# Shaping a nanobody against 3-dehydroquinate dehydratase

Our target is 3-dehydroquinate dehydratase from Dialister.

Here is its sequence: MSKTKIIVPLLGKNENEWEQELKELQDTSFDGLEWRADYSESPYSITAGKKAISFFKTQTDKPILVTLRTQKEGGQVVFEKEKYSSFFKHMLEQSVSSIDIEWALPLEITHSLLQQAKEKNCKVILSFHDMEHTPSTEKLVAIWKDMYVRGASVGKIACMARSKEDVHQMLYALLRTKKEIPHFPVVGISMGEIGKVTRLIGSLFDTPFTFVSGKNASAFGQLTVKEMEKYNSLFY

And here is the nanobody we start from: QVQLVESGGGLVQVGGSLRLSCVVSGSDFDSLTIGWYRQAPGKRREMVADIFASGIIVYAGSVKGRFTISRDNAKKTSYLQMNNVKPEDTGVYYCRLYLYDDYWGQGTQVTVSS

Computed backbone of the complex, before any changes:
């Protein structure tokens, strides 16, 4: 089984907070950073965004994933079509390694950003979050297939698990998706404590990466880098 | 303003067939997912079938092989062809237009009798 890459979200609102988060990571082993731009003081600001990317590049050589998570999918910003499109257009100009685009947004937005990212040789994660439920296995597989057909580099689904059956639905959807489109990288997460195992066993599905916190868990059910390092030592 | 109007419901005998239609106005129909949901008396509304803008189709296990969903983008209409109907198919059938936006029709009653 190949090793799943470790991505650490930065949730700071400004340069001072990002600097502190990065300092807390200096004794840890991780593979990349996710900038959760929705937590920033000026989440849609082009100027602030360019300054943030420039700052991160002075602090690390690690790949940077830019994410602007909308409120419907558990983030901090209300979706605004023109602002969302403009933000990512300009982030692509900053030569970021990857961007996260929400699958459920209007097709004209997602299609346009996928094309712009391709022109910039930037990888796109298409993501979907259900903050309340876990859809059926059949539905989850269909969503991953649609992410693949649209040309995503990675398909990410995270759904709230309210039972062990919800976790089983997610795991079975991962199994089925890997059988049906084996070359398409997928990430499948059952959110919450009951679903924590889905964050650990991604290597069974050749999951390309997992999201872990630095010192403190930042997402419901998220492991720390140190916890993930310990579990990885059992299998690699 | 977006409106969804279902039609084609009614009484059908066990083993029979019925075709439901959902006409949509006031939306960018081509770019959204069309779904059919149903609600039996005393039960929660459940998904019956979805068809994505890409053409990918999802069926509930209870109807797979018997029901067929389709969409006609030129007419802004979705169809649900119900074949070999069973008593448990009785309920109010709703069309739904989603993902980013989320719109529901008023529903059409389907009653399966022996």
């Amino acid at each position: 089984m190949s090793k799943t890459k470790i991505i650490v979200p930065l949730l700071g609102k400004n340069e001072n907070e990002w600097e502190q988060e990065l300092k807390e990571l200096q004794d840890t082993s991780f593979d990349g950073l996710e900038w959760r731009a929705d937590y920033s003081e000026s989440p849609y600001s082009i100027t602030a965004g360019k300054k943030a990317i420039s700052f991160f590049k002075t602090q690390t050589d690690k790949p940077i994933l830019v994410t602007l998570r909308t409120q419907k999918e558990g983030g901090q910003v209300v979706f605004e079509k023109e602002k969302y499109s403009s933000f990512f257009k300009h982030m692509l100009e900053q030569s970021v390694s990857s961007i996260d685009i929400e699958w459920a947004l209007p097709l004209e937005i997602t299609h346009s950003l996928l094309q712009q990212a391709k022109e910039k040789n930037c990888k796109v994660i298409l993501s979907f979050h259900d903050m309340e439920h876990t859809p059926s296995t059949e539905k989850l597989v269909a969503i991953w297939k649609d992410m693949y057909v649209r040309g995503a580099s990675v398909g990410k689904i995270a759904c709230m698990a309210r039972s062990k059956e919800d976790v089983h639905q997610m795991l079975y959807a991962l199994l089925r998706t890997k059988k049906e489109i084996p070359h398409f990288p997928v990430v499948g997460i059952s959110m919450g404590e009951i679903g924590k195992v889905t964050r650990l066993i991604g290597s069974l599905f050749d999951t390309p990466f997992t999201f872990v916190s630095g010192k403190n868990a930042s997402a419901f059910g998220q492991l720390t880098v140190k916890e993930m390092e310990k579990y990885n030592s059992l299998f690699y | 303003q977006v409106q969804l109007v279902e039609s084609g419901g009614g009484l059908v005998q066990v083993g029979g067939s019925l075709r439901l239609s959902c006409v949509v106005s006031g939306s960018d129909f081509d770019s959204l997912t069309i779904g059919w949901y149903r609600q039996a008396p005393g039960k929660r509304r459940e998904m019956v079938a979805d068809i994505f803008a890409s053409g990918i189709i999802v069926y509930a296990g209870s109807v797979k092989g018997r029901f067929t969903i389709s969409r006609d983008n030129a007419k802004k209409t979705s169809y649900l062809q119900m074949n070999n109907v069973k008593p448990e198919d009785t309920g109010v059938y709703y069309c739904r237009l989603y993902l980013y936006d989320d719109y529901w029709g008023q529903g059409t009653q389907v009653t399966v009798s022996s």

Every structure and binding effect that follows is computed, not measured.

## 1. A53L and I56G

We begin in the binder's CDR2 loop. A53 only grazes target L107, while I56 rests against A142, K145 and D146 on a target helix. With both mutated, the variant scores far below the starting design.

The model cannot place it with confidence, so we have no new contacts to read. Glycine may strip away useful packing, or leucine may crowd the interface.

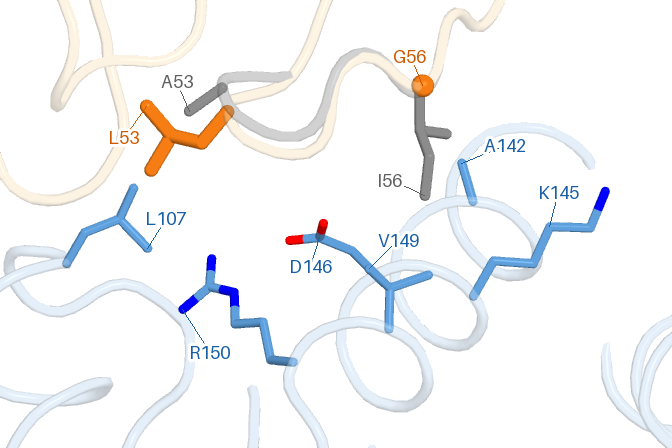
A53L and I56G laid onto the earlier pose near target L107, A142, K145 and D146, with old side chains gray, new ones orange and target residues blue. Throughout, dashed lines are the polar contacts of just the one model drawn; the description keeps to bonds found in a majority of the models.

## 2. L99Q

Now to CDR3, where L99 lies against target W103 and A104. Swap it for glutamine, and the nanobody is more likely to bind, by the model. This becomes the current lead.

Q99 still touches A104 and makes a hydrogen bond to the backbone of W103. An amide probably suits this spot because it can pair with a backbone group, which leucine's side chain cannot.

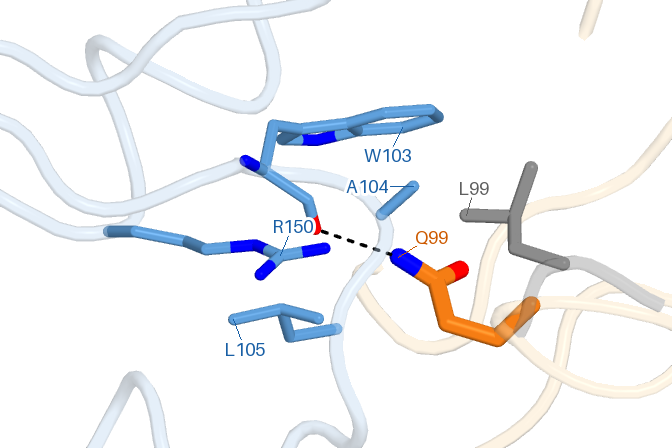
L99Q beside target W103, A104, L105 and R150.

## 3. S31W and D50Y

In CDR1, S31 contacts target L107; in CDR2, D50 forms a salt bridge with target K139. Making both aromatic gives a variant that scores far below the current lead.

No reliable pose emerges. Lost charge pairing and added bulk are both plausible causes, and we cannot separate them here.

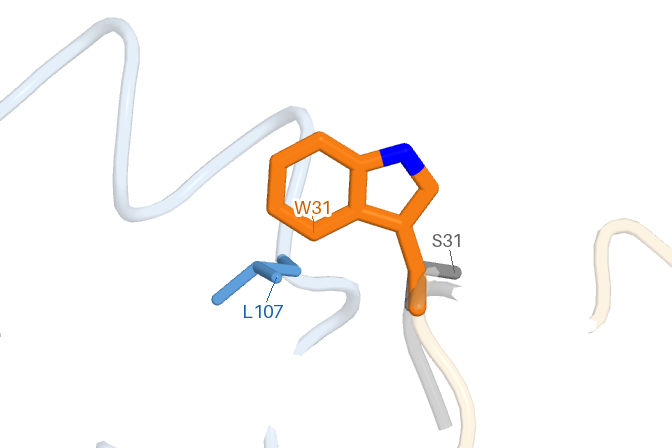
S31W laid onto the earlier pose, next to target L107.

## 4. S31I and Y98Q

This time S31, beside target L107, becomes isoleucine, and Y98, which hydrogen-bonds to target K139, becomes glutamine. By the model, binding is far less likely.

Q98 keeps that hydrogen bond, and I31 only skims target L107 and E108. But look at the neighbours. Binder Y37 gains a bond to K139, binder R96 brings its positive charge near that lysine, and Q99 loses its hold on target W103 and A104. These indirect changes may explain the drop.

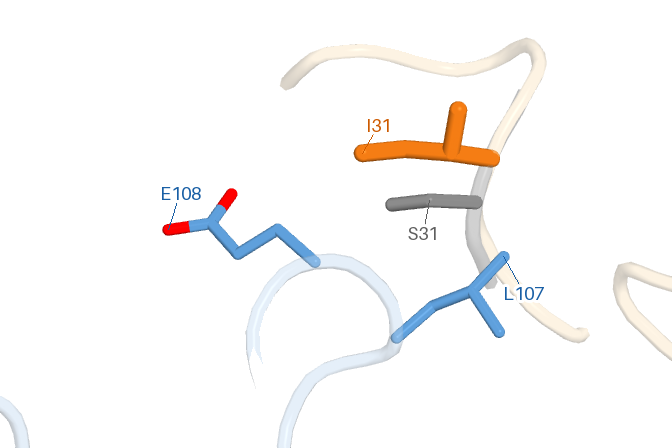
S31I with target L107 and E108.

## 5. D28N and I34V

What about residues with no consistent target contact? D28 and I34, both in CDR1, are two of those. The double mutant scores above the current lead, and we carry both mutations forward.

Neither new residue settles against the target, so contacts do not explain the gain. An effect on loop shape or overall charge is possible.

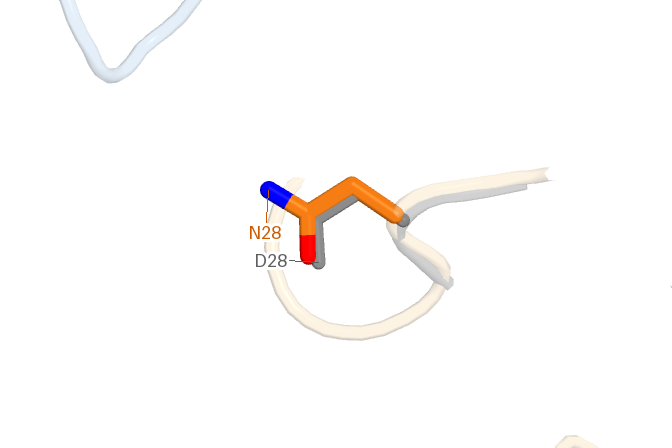
D28N, with no target residue close enough to be drawn.

## 6. D50L and S54T

Here we mutate two polar CDR2 residues: D50, paired with target K139, and S54, hydrogen-bonded to target D146. The result scores far below the current lead.

T54 preserves its bond and packs against target L107 and D146. L50 touches K139 but cannot balance its charge, and binder F52 and Y98 lose their contacts with that lysine. Suspicion therefore falls on D50L, though the pairing leaves it unproven.

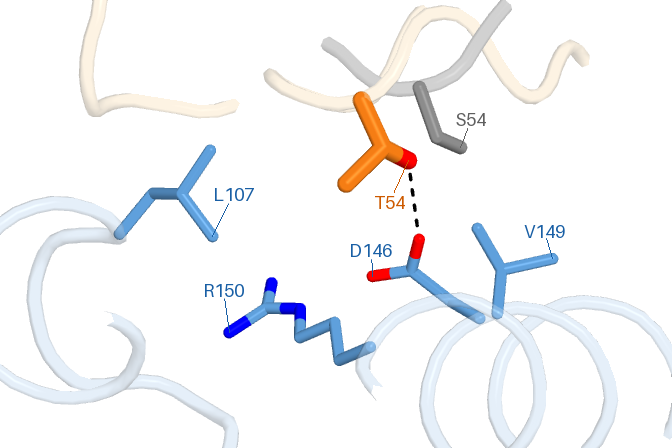
S54T among target L107, D146, V149 and R150.

## 7. T33I and Q99L

T33, which has no regular partner on the target, becomes isoleucine. Meanwhile Q99, bonded to the backbone of target W103, returns to leucine. The model finds this variant far less likely to bind.

I33 just brushes W103, and L99 lies against target W103, A104 and F128. The glutamine's hydrogen bond is gone, as is a backbone bond between binder Y100 and target A104. Hydrophobic contact seems a poor substitute for them.

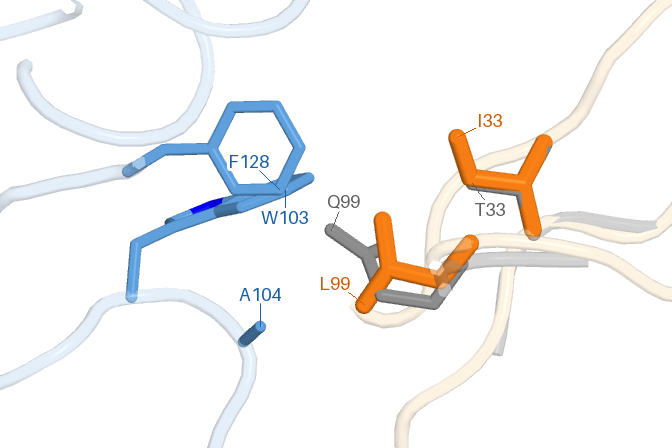
T33I and Q99L near target W103, A104 and F128, with the old binder laid onto the new pose.

## 8. Y100Q

Y100 is a busy residue. It nestles against target K72, F79, L105 and P106, while its backbone hydrogen-bonds to K72 and A104. With glutamine there, the design scores far below the current lead.

Q100 finds hydrogen bonds to target T70 and E102, but gives up P106 and both backbone bonds. Next door, Q99 loses its contacts too. The ring probably helps seat this whole stretch of CDR3.

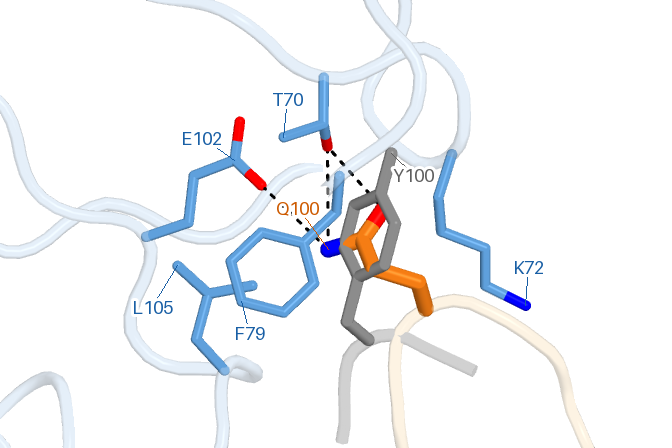
Y100Q with target T70, K72, F79, E102 and L105, the old binder laid onto the new pose.

## 9. D50T

Now we change D50 alone, replacing the salt-bridge partner of target K139 with threonine. This variant is less likely to bind than the current lead, by the model.

T50 hardly reaches the lysine. With just one mutation, the inference is cleaner: a small, neutral hydroxyl group does not appear to replace a carboxylate facing a positive charge.

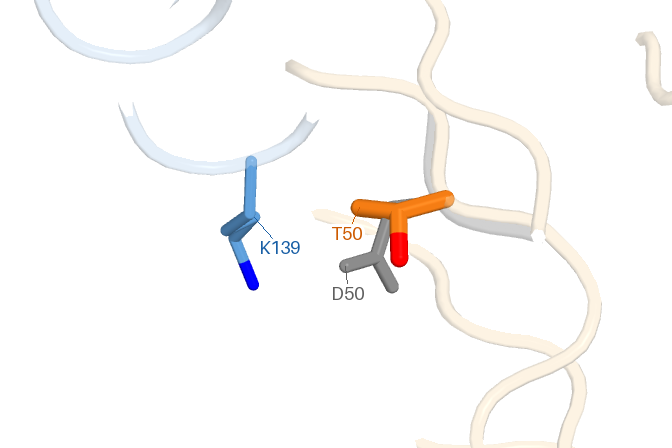
D50T opposite target K139.

## 10. D50N and Y100F

Two conservative mutations come next. D50 loses the charge it offers target K139, and Y100, set against target K72, F79, L105 and P106, loses its hydroxyl. Together they score far below the current lead.

N50 makes only glancing contact with K139. F100 retains the packing and the bond to target A104, but not the backbone bond to K72. The missing salt bridge likely matters, and Y100F may add to the cost.

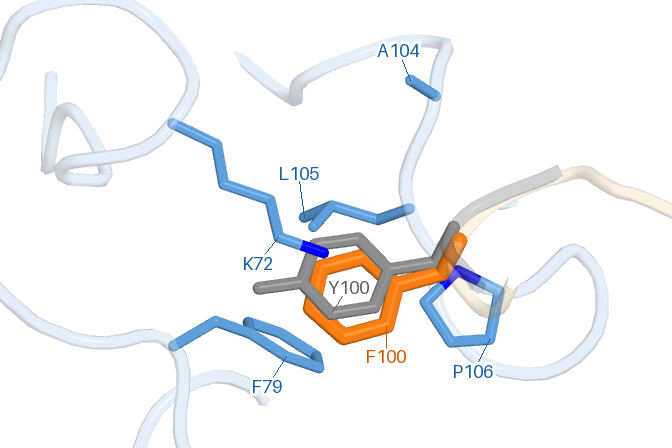
Y100F among target K72, F79, A104, L105 and P106.

## 11. S31L

Back in CDR1, suppose S31 offers a leucine to its neighbour, target L107. The variant scores about level with the current lead, so serine stays.

L31 touches the same residue, and binder Q99 picks up contact with it as well. Apparently there is room for leucine here, but little reward for the extra hydrophobic surface.

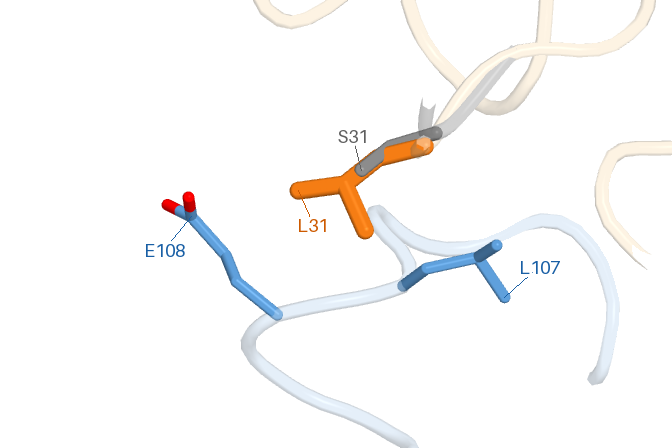
S31L beside target L107 and E108.

## 12. Q99L

Q99 bonds to the backbone of target W103 and touches A104. What happens when it reverts to leucine by itself? Binding becomes far less likely, by the model.

The pose shifts, leaving L99 with only faint contact to target K72 and P106. Over in CDR2, F52 and I56 lose part of their packing on the helix. This suggests that glutamine's hydrogen bond helps position the entire nanobody.

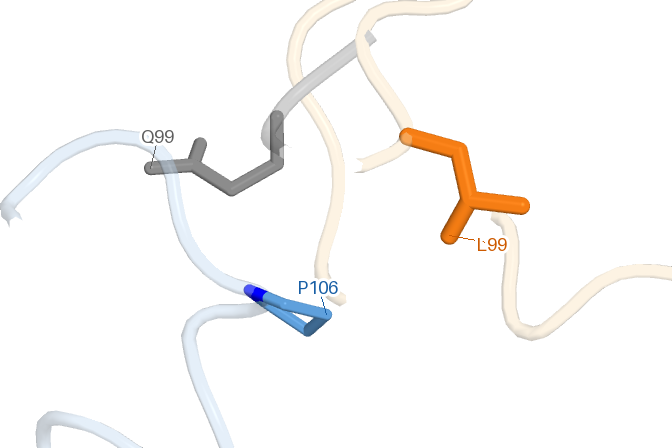
Q99L near target P106, with the old binder laid onto the new pose.

## 13. S54T and V58A

S54, hydrogen-bonded to target D146, gains a methyl group, while V58, resting on target E138 and K139, shrinks to alanine. This variant scores above the current lead and takes its place.

T54 keeps the bond and packs against target D146, V149 and R150. Binder I56 now reaches V149 too, whereas A58 scarcely meets the target. Threonine's added packing is an attractive explanation, but neither mutation is tested alone.

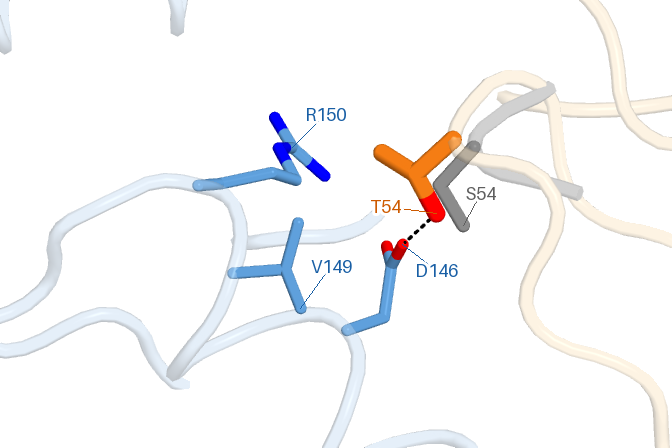
S54T against target D146, V149 and R150.

## 14. D50S and A58S

Serine now replaces both D50, the partner of target K139, and A58, which lightly brushes target E138, K139 and A142. The pair scores far below the current lead.

S58 remains as marginal as alanine, and S50 does hydrogen-bond to K139. A neutral hydrogen bond seems insufficient in place of the salt bridge, although A58S could share the blame.

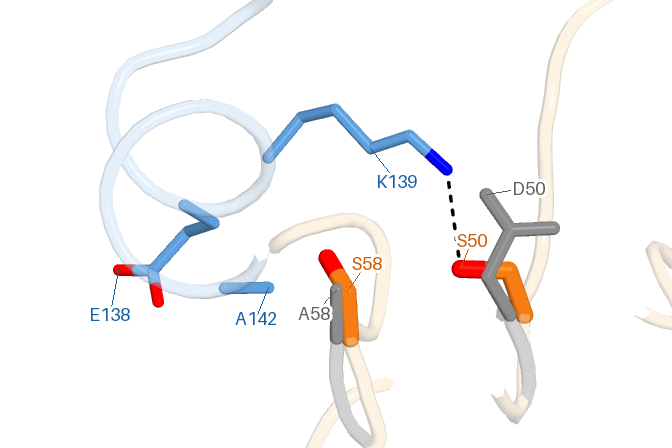
D50S and A58S near target E138, K139 and A142.

## 15. Y59W and Y98W

Two binder tyrosines become tryptophans. Y59 only grazes target E138, while Y98 hydrogen-bonds to target K139. The model makes this variant less likely to bind.

W59 stays peripheral, and W98 leans on target W103 instead of bonding to the lysine. That exchange may be the cost, since tryptophan has no side-chain oxygen to accept lysine's hydrogen bond.

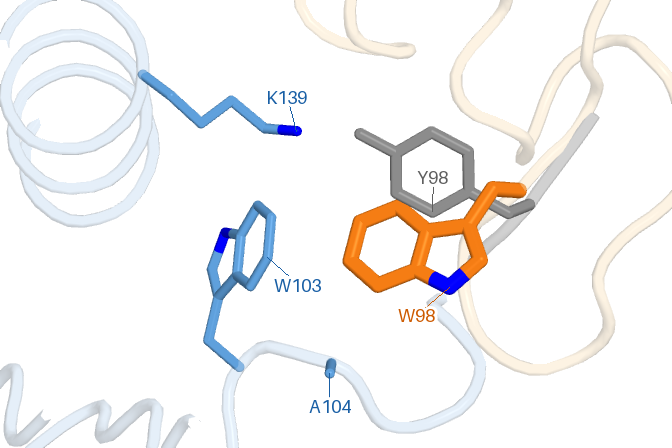
Y98W with target W103, A104 and K139.

## 16. T54N and Y100L

T54 bonds to target D146 and touches V149 and R150; Y100 sits against target K72, F79, L105 and P106. With asparagine and leucine in their places, the variant scores far below the current lead.

Notice that the hydrogen bonds survive at both positions. What disappears is packing: N54 loses threonine's, binder I56 leaves V149, and L100 no longer lies against K72 or L105. Close fit probably matters alongside those bonds.

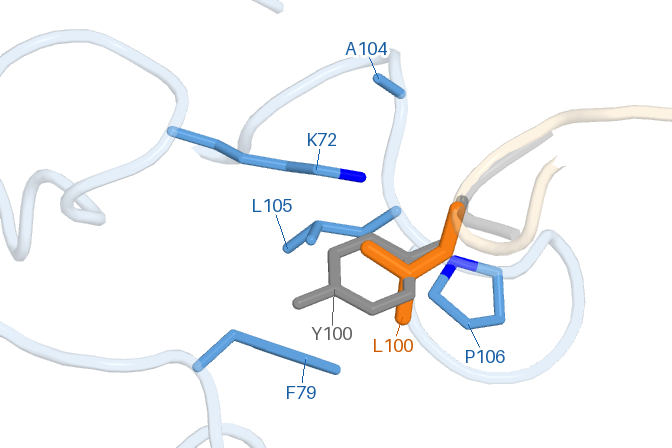
Y100L among target K72, F79, A104, L105 and P106.

## What this target wants

The best design is variant 13, which carries D28N, I34V, S54T, V58A and L99Q. It scores far above the start, with a confidently predicted interface.

Here is its sequence: QVQLVESGGGLVQVGGSLRLSCVVSGSNFDSLTVGWYRQAPGKRREMVADIFATGIIAYAGSVKGRFTISRDNAKKTSYLQMNNVKPEDTGVYYCRLYQYDDYWGQGTQVTVSS

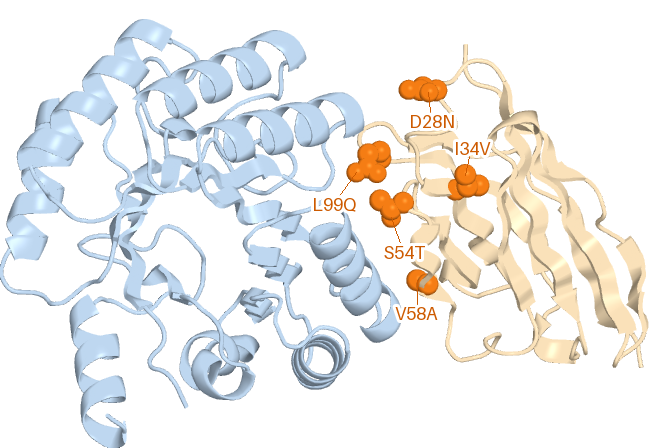
The final complex, with the target pale blue, the binder pale orange and side chains that differ from the start as orange spheres.

So what do the predictions favor? At target K139, they favor a negative charge from binder D50, supported by a hydrogen bond from Y98. Every variant lacking that aspartate scores lower, though only D50T isolates the position.

Along the target loop from W103 to P106, they favor backbone hydrogen bonds combined with aromatic packing, supplied by binder Q99 and Y100. On the helix around target D146, they favor hydrophobic cover from binder F52, which is never mutated here, and I56, with a small hydroxyl-bearing residue such as threonine at 54. Binder position 31 tolerates leucine, and the mutations at 28, 34, 54 and 58 earn credit only as pairs.

By these predictions, we should avoid neutralizing binder position 50, putting leucine at 99 or removing the ring at 100. And whenever a mutation makes a new contact, we should ask what its neighbours lose.